Client: The target is an ABM domain-containing protein from Venturiales, possibly a single domain of it, and the binder is an antibody Fv.

Target sequence: MSLDPNSLVYVVAQLKVAPGKLDEVLGGFTEMASKVEAGEPGCLSYQYFYNEKDGELAVFEIYKDMAAVEAHRNSEHFKEATGARSEGLFTEPPKFSILQRKGGFRRF

Starting heavy and light chains: VH: QVHLEESGGGLVKPGGSLRLSCVASGFTFSDYEMSWIRQAPGKGLEWLSYIDDGGLLISNADSMKGRFTISRDNARSSLYLQVHSLRVEDTAVYYCARDKREGGRPLVLGDHWGQGTLVTVSS VL: QSALTQPPSASGTPGQRVTISCSGSSSKIRGYYVHWYQQLPGTAPKLLIYSNNKRPSGVPDRFSGSRSGTSASLAISGLRSEDEADYYCAAQNWFVFISVFGTGTKVTVL

This is the structural model for those sequences.
Amino acid sequence: MSLDPNSLVYVVAQLKVAPGKLDEVLGGFTEMASKVEAGEPGCLSYQYFYNEKDGELAVFEIYKDMAAVEAHRNSEHFKEATGARSEGLFTEPPKFSILQRKGGFRRF
Amino acid sequence: QVHLEESGGGLVKPGGSLRLSCVASGFTFSDYEMSWIRQAPGKGLEWLSYIDDGGLLISNADSMKGRFTISRDNARSSLYLQVHSLRVEDTAVYYCARDKREGGRPLVLGDHWGQGTLVTVSS
Amino acid sequence: QSALTQPPSASGTPGQRVTISCSGSSSKIRGYYVHWYQQLPGTAPKLLIYSNNKRPSGVPDRFSGSRSGTSASLAISGLRSEDEADYYCAAQNWFVFISVFGTGTKVTVL
Repeated sequence: MSLDPNSLVYVVAQLKVAPGKLDEVLGGFTEMASKVEAGEPGCLSYQYFYNEKDGELAVFEIYKDMAAVEAHRNSEHFKEATGARSEGLFTEPPKFSILQRKGGFRRF
Repeated sequence: QVHLEESGGGLVKPGGSLRLSCVASGFTFSDYEMSWIRQAPGKGLEWLSYIDDGGLLISNADSMKGRFTISRDNARSSLYLQVHSLRVEDTAVYYCARDKREGGRPLVLGDHWGQGTLVTVSS
Repeated sequence: QSALTQPPSASGTPGQRVTISCSGSSSKIRGYYVHWYQQLPGTAPKLLIYSNNKRPSGVPDRFSGSRSGTSASLAISGLRSEDEADYYCAAQNWFVFISVFGTGTKVTVL
């Protein structure tokens, strides 16, 4: 089955990791990604990236539709990760954007 | 001048339903996120629900899940709250409030509020 | 979600400084913004302080907010009779727009 890339929902989140907290943050994202892969068939891709110079983590997410985005944000694993477990891990509120694909290609 | 005006309140029996409305003026409604908040007589404020500027992202208080549905019509500069299965404890003044993000980050909850609409649930 | 805890009342004479605390029994304030609202009798709430310590345009600088650890505080310096009102804090989650209000504090000017 082939999905139309222009009908998908793309999300980018940017987070500033607090000094000394990277290992805990990455451990949290390992757990999040595992639970998303197992429990959210509407999430087509969930990847996170880190820039050491800036202390910034970026999350790139692809969903089949906005209902899948809502399912992610209402999930128990999302509520757990964004609740008490997030205390002291980041230095400012995250920035996130919901994006429409405007072009490009993907070889893989 | 930013203005928010709620309507649709009134007297209703337990188990009933209402549709609350909030009409916005004096700003570009489609640029702003919105919340519903209520206040029972003589009690404090209770946040109920949030909707983003495009109507794509919704968050609800756990206590309201399944009974309250927030929506918006940007073409009419209007926010709605559909309330079902009303109970006596839902008696309150219901406020709409304008929220704001800046640069994609949360900034403020309720920088402007309407004057509220009273819902009374009584047998 | 339980409400944030505020003292039920606070009082002072004109010119005094009054502080109001806001704390979470089960929430952590570091991943949240705290906002403050004034509610005059019979009226809708009005924003006083947002994002922990910022004042919107038109709010006098005698109102100030601060936050540390698990609690936040609103200070009213130079208390005036028109400050007699109910005051609420709210905590807004950084990641989702799930918010919780405090229990409210009635400020009386003696």

Where is the site?

Consultant: It spans the target's helical stretch around R73 to S86, the loop from E87 to P94, and neighboring strands. Numbering is sequential along each chain. All structures and changes in binding here come from computation, not experiment.

Client: Is the variant with heavy I58->Y, heavy R105->G and light F95->S better, worse or the same for binding?

Consultant: Far worse, by prediction, with no reliable pose. In the parent, heavy R105 in CDR-H3 forms a salt bridge with target E92 and a hydrogen bond to P93's backbone. Light F95 in CDR-L3 nestles against target T82, S86, F90 and P94, while heavy I58 only grazes E70. Losing either large side chain could matter, but blame cannot be divided.

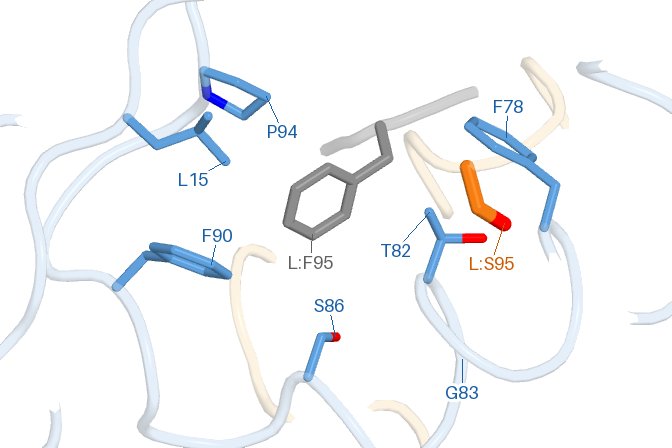
Light F95->S near target T82, F90 and P94, with the variant laid onto the parent's pose (old side chain gray, new orange, target blue). Throughout, dashed lines are the polar contacts of just the one model drawn; only those that persist from model to model count as bonds in the text.

Client: Estimate whether heavy R101->W with light F95->Q improves, impairs or maintains binding.

Consultant: It likely impairs it severely, again without a dependable pose. Heavy R101 only brushes target F96, so I suspect the polar glutamine facing target F90 and P94, though the bulky tryptophan may contribute.

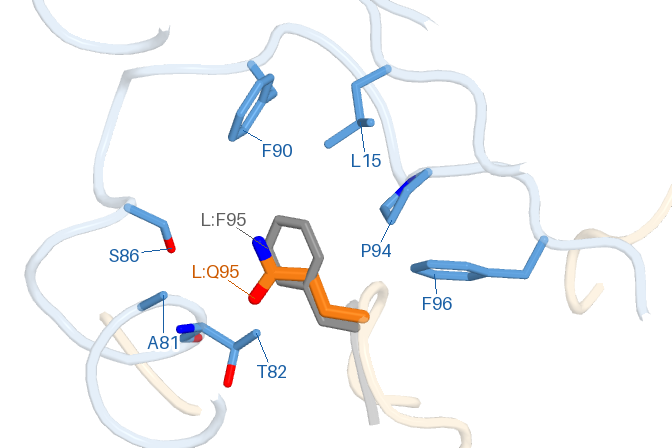
Light F95->Q near target L15, F90 and P94.

Client: Is this binder improved by heavy I58->P, heavy G103->K and light R30->F?

Consultant: It appears not; predicted binding hardly changes. The heavy positions skim target E70 and K95 before and after. Light F30 in CDR-L1 keeps the arginine's contact with target E87 and adds A84, without evident benefit. The parent stays.

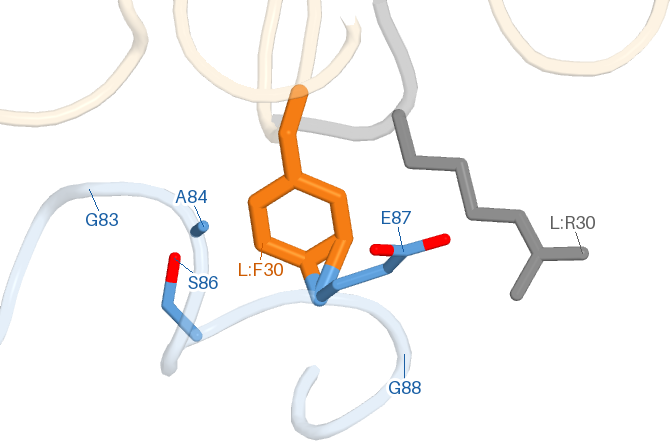
Light R30->F beside target A84 and E87, with the parent laid onto the new pose.

Client: How does light F95->L alone compare with the parent?

Consultant: It is predicted to be far worse, and no convincing pose emerges. This isolates the position. Leucine is hydrophobic too, so the patch around target F90 and P94 seems to need the size and flat face of an aromatic ring.

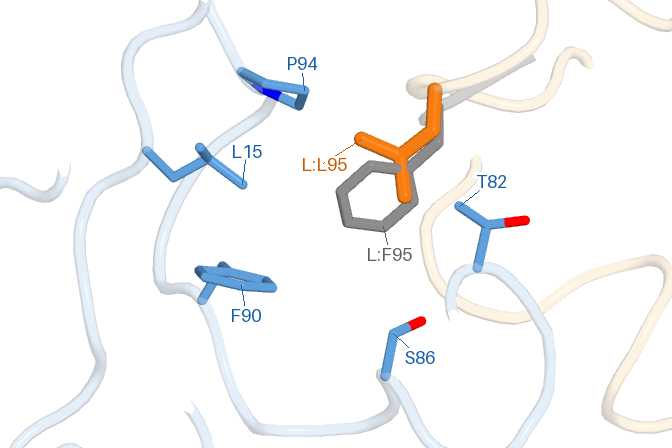
Light F95->L near target T82, F90 and P94.

Client: What is your estimate for heavy G104->S?

Consultant: It likely improves binding, and becomes the parent. The glycine lightly touches target P94, K95 and F96, the serine only K95. The gains lie elsewhere: light R30 reaches target A84, light G31's backbone hydrogen-bonds to E87, and light framework R67 forms a salt bridge with E87. Serine may restrain CDR-H3 and shift how the antibody sits, but its own contacts do not explain the gain.

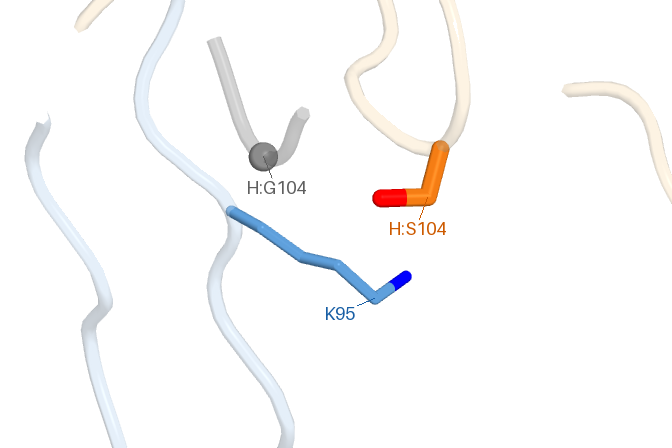
Heavy G104->S beside target K95, with the previous parent laid onto the new pose.

Client: Does light G31->S improve the binder?

Consultant: It appears not; modelled binding worsens sharply. The backbone bond to target E87 gives way to faint contact with S86 and E87. Although heavy S104 gains target F96, heavy L56 loses I98, and heavy R105 loses its bonds to E92 and P93. Glycine's small size or backbone freedom probably helps this loop fit.

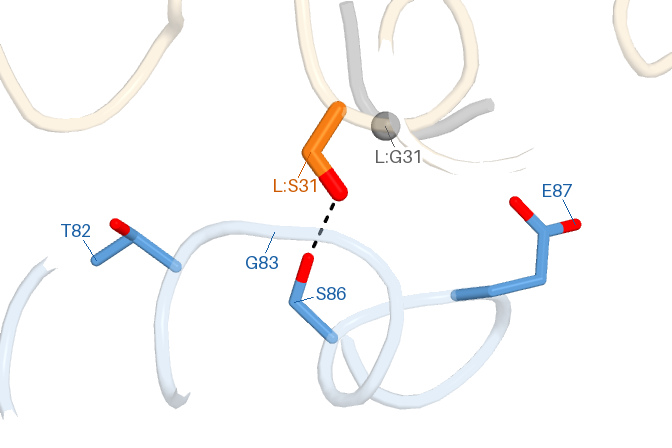
Light G31->S near target S86 and E87, with the parent laid onto the new pose.

Client: Is light F97->L better, worse or the same?

Consultant: About the same, as computed, so it is not kept. The phenylalanine rests against target F96, whereas leucine just grazes R73. That ring contact seems dispensable.

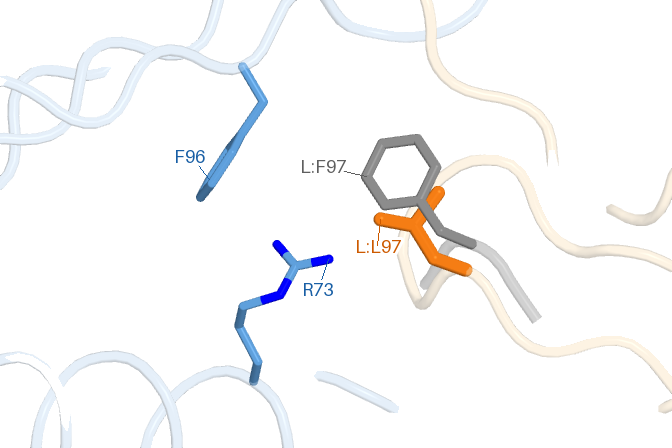
Light F97->L near target R73 and F96.

Client: Estimate the effect of heavy P106->T, light G31->S and light V96->L.

Consultant: They likely impair binding. Light S31 now hydrogen-bonds to target S86 instead of E87, light L96 adds R73 to valine's contact with F78, and heavy S59 bonds to R73. However, heavy T106 loses proline's slight touch on target P94, heavy R105 lets go of P93, and light N93 loses its bond to T82's backbone. Both serine 31 variants disturb heavy R105, which makes that replacement a suspect.

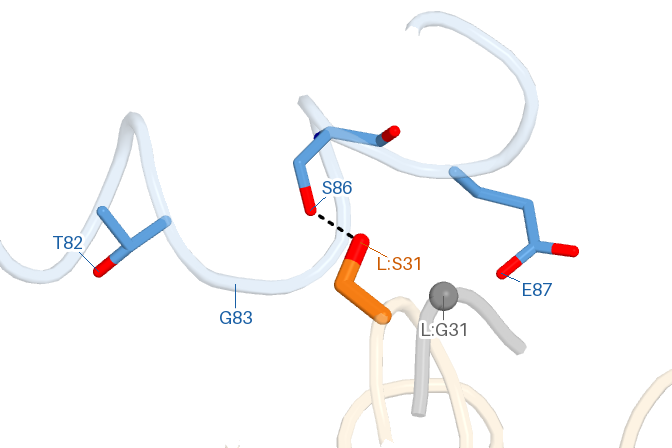
Light G31->S near target T82, S86 and E87, with the parent laid onto the new pose.

Client: Is the binder improved by light Y33->F, V96->L and F97->L?

Consultant: It appears so in the prediction, and all three enter the parent. Light position 33 has no stable target contact either way, and light L97 again trades target F96 for a graze of R73. Light L96 extends from target F78 to K79. That longer reach may help, but it is not tested alone.

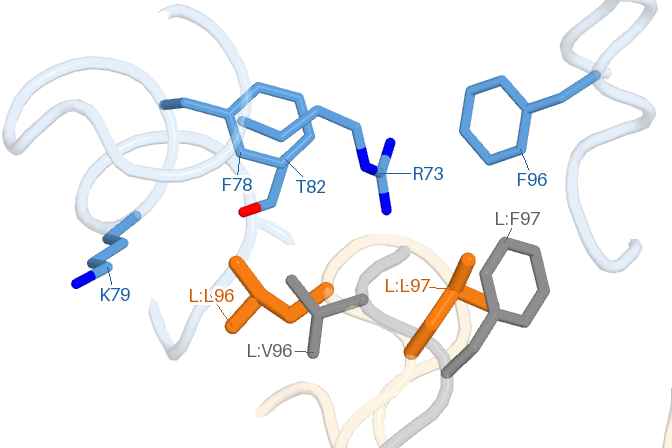
Light V96->L and F97->L near target R73, F78, K79 and F96.

Client: How do heavy P106->T, heavy L107->Y and light W94->L compare with that parent?

Consultant: Far worse, the prediction says. Light W94 covers target E92, P93 and P94, while leucine keeps only P93. Heavy position 106 still brushes P93, but heavy Y107 loses leucine's slight contact there. Thinner coverage of this loop may contribute.

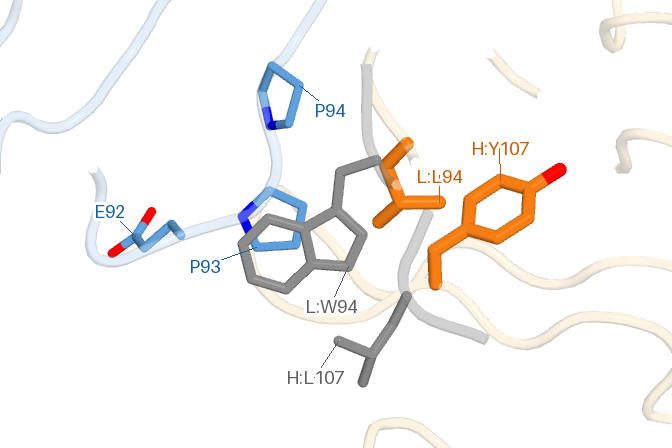
Light W94->L and heavy L107->Y near target E92, P93 and P94.

Client: And your estimate for heavy S104->G, heavy L107->Y and light W94->L?

Consultant: They likely maintain binding, so the parent stands. Light L94 again holds only target P93, but heavy Y107 now settles on it too. Heavy G104 grazes target K95, and heavy R105 gains a bond to Q14's backbone. The shared pair is therefore tolerable in some settings. Either heavy T106 hurts the previous variant or the restored glycine compensates here.

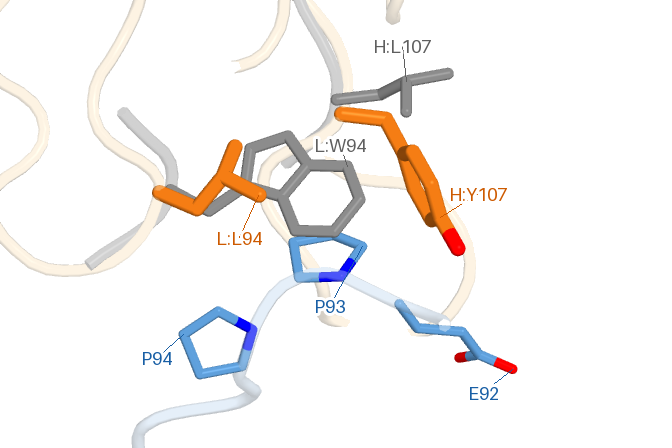
Light W94->L and heavy L107->Y beside target P93 and its neighbors.

Client: Do light R30->K and L96->Q improve the binder?

Consultant: It appears so; predicted binding strengthens, and both are kept. Light K30 retains target A84 but leaves E87. Light Q96 exchanges packing on target F78 and K79 for hydrogen bonds to T82 and K79's backbone. Heavy R105 also bonds to target Q14's backbone, and heavy L107 presses on P93. An amide plausibly suits these polar helix groups, though the replacements share the credit.

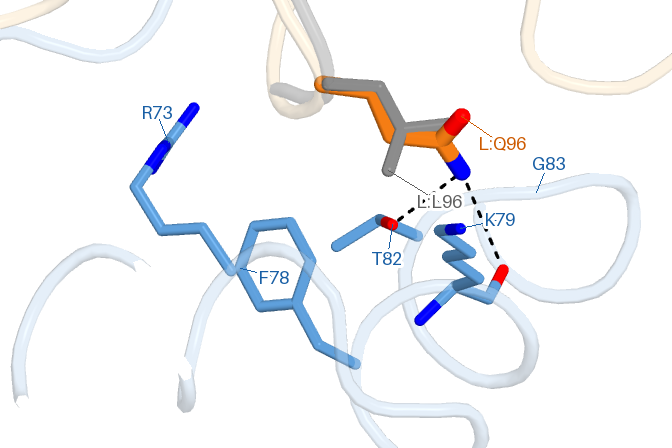
Light L96->Q near target F78, K79 and T82.

Client: Is light W94->Y better, worse or the same?

Consultant: The same, roughly, by prediction, and it is not adopted. Tyrosine keeps target P93 and P94 but gives up T91 and E92. Heavy L57 also loses target F96, and heavy R105 its Q14 bond. A smaller ring against the prolines seems sufficient.

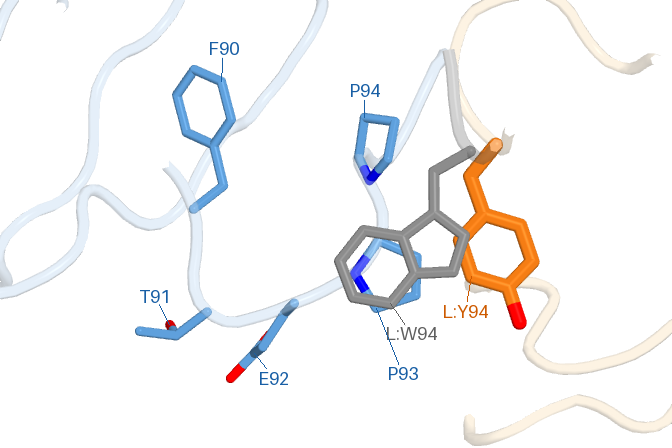
Light W94->Y along target T91 to P94.

Client: Estimate what heavy L57->P with light F95->V does.

Consultant: It likely impairs binding greatly, leaving no trustworthy pose. In the parent, heavy L57 lies against target R73, F96 and I98, and light F95 against L15, T82, F90 and P94. Proline could distort CDR-H2, and valine cannot match the ring's reach.

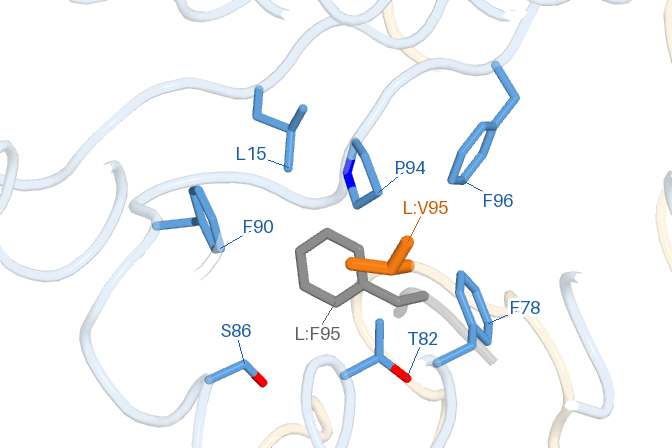
Light F95->V near target L15, F90 and P94.

Client: Which design is best overall?

Consultant: The one carrying heavy G104->S and light R30->K, Y33->F, V96->Q and F97->L. Its predicted binding is far better than the start's, with a confidently modelled interface.

Final sequences: VH: QVHLEESGGGLVKPGGSLRLSCVASGFTFSDYEMSWIRQAPGKGLEWLSYIDDGGLLISNADSMKGRFTISRDNARSSLYLQVHSLRVEDTAVYYCARDKREGSRPLVLGDHWGQGTLVTVSS VL: QSALTQPPSASGTPGQRVTISCSGSSSKIKGYFVHWYQQLPGTAPKLLIYSNNKRPSGVPDRFSGSRSGTSASLAISGLRSEDEADYYCAAQNWFQLISVFGTGTKVTVL

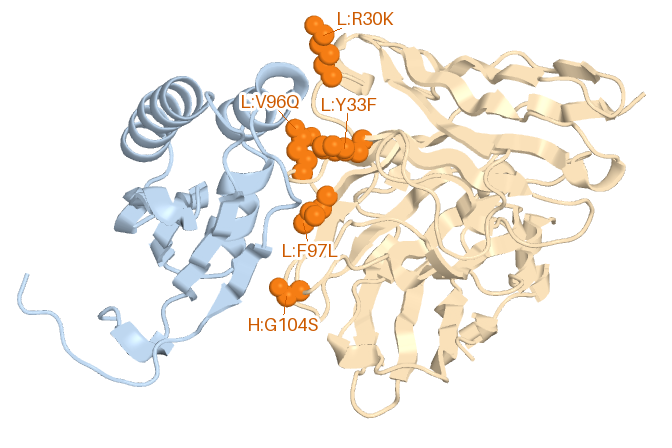
The final complex, target pale blue and binder pale orange, with side chains differing from the start as orange spheres.

Client: What does this target want from a binder?

Consultant: The predictions favor phenylalanine at light 95, against target L15, F90 and P94, and glycine at light 31, whose backbone bonds to E87 alongside light R67's salt bridge. The best model also has arginine at heavy 105 pairing with target E56 and E92, and leucines at heavy 56 and 57 covering the strand around I98. Serine is favored at heavy 104, tryptophan or tyrosine suits light 94, and glutamine at light 96 supplies hydrogen bonds to the helix. Avoid smaller or polar residues at light 95 and serine at light 31, and treat threonine at heavy 106 with caution.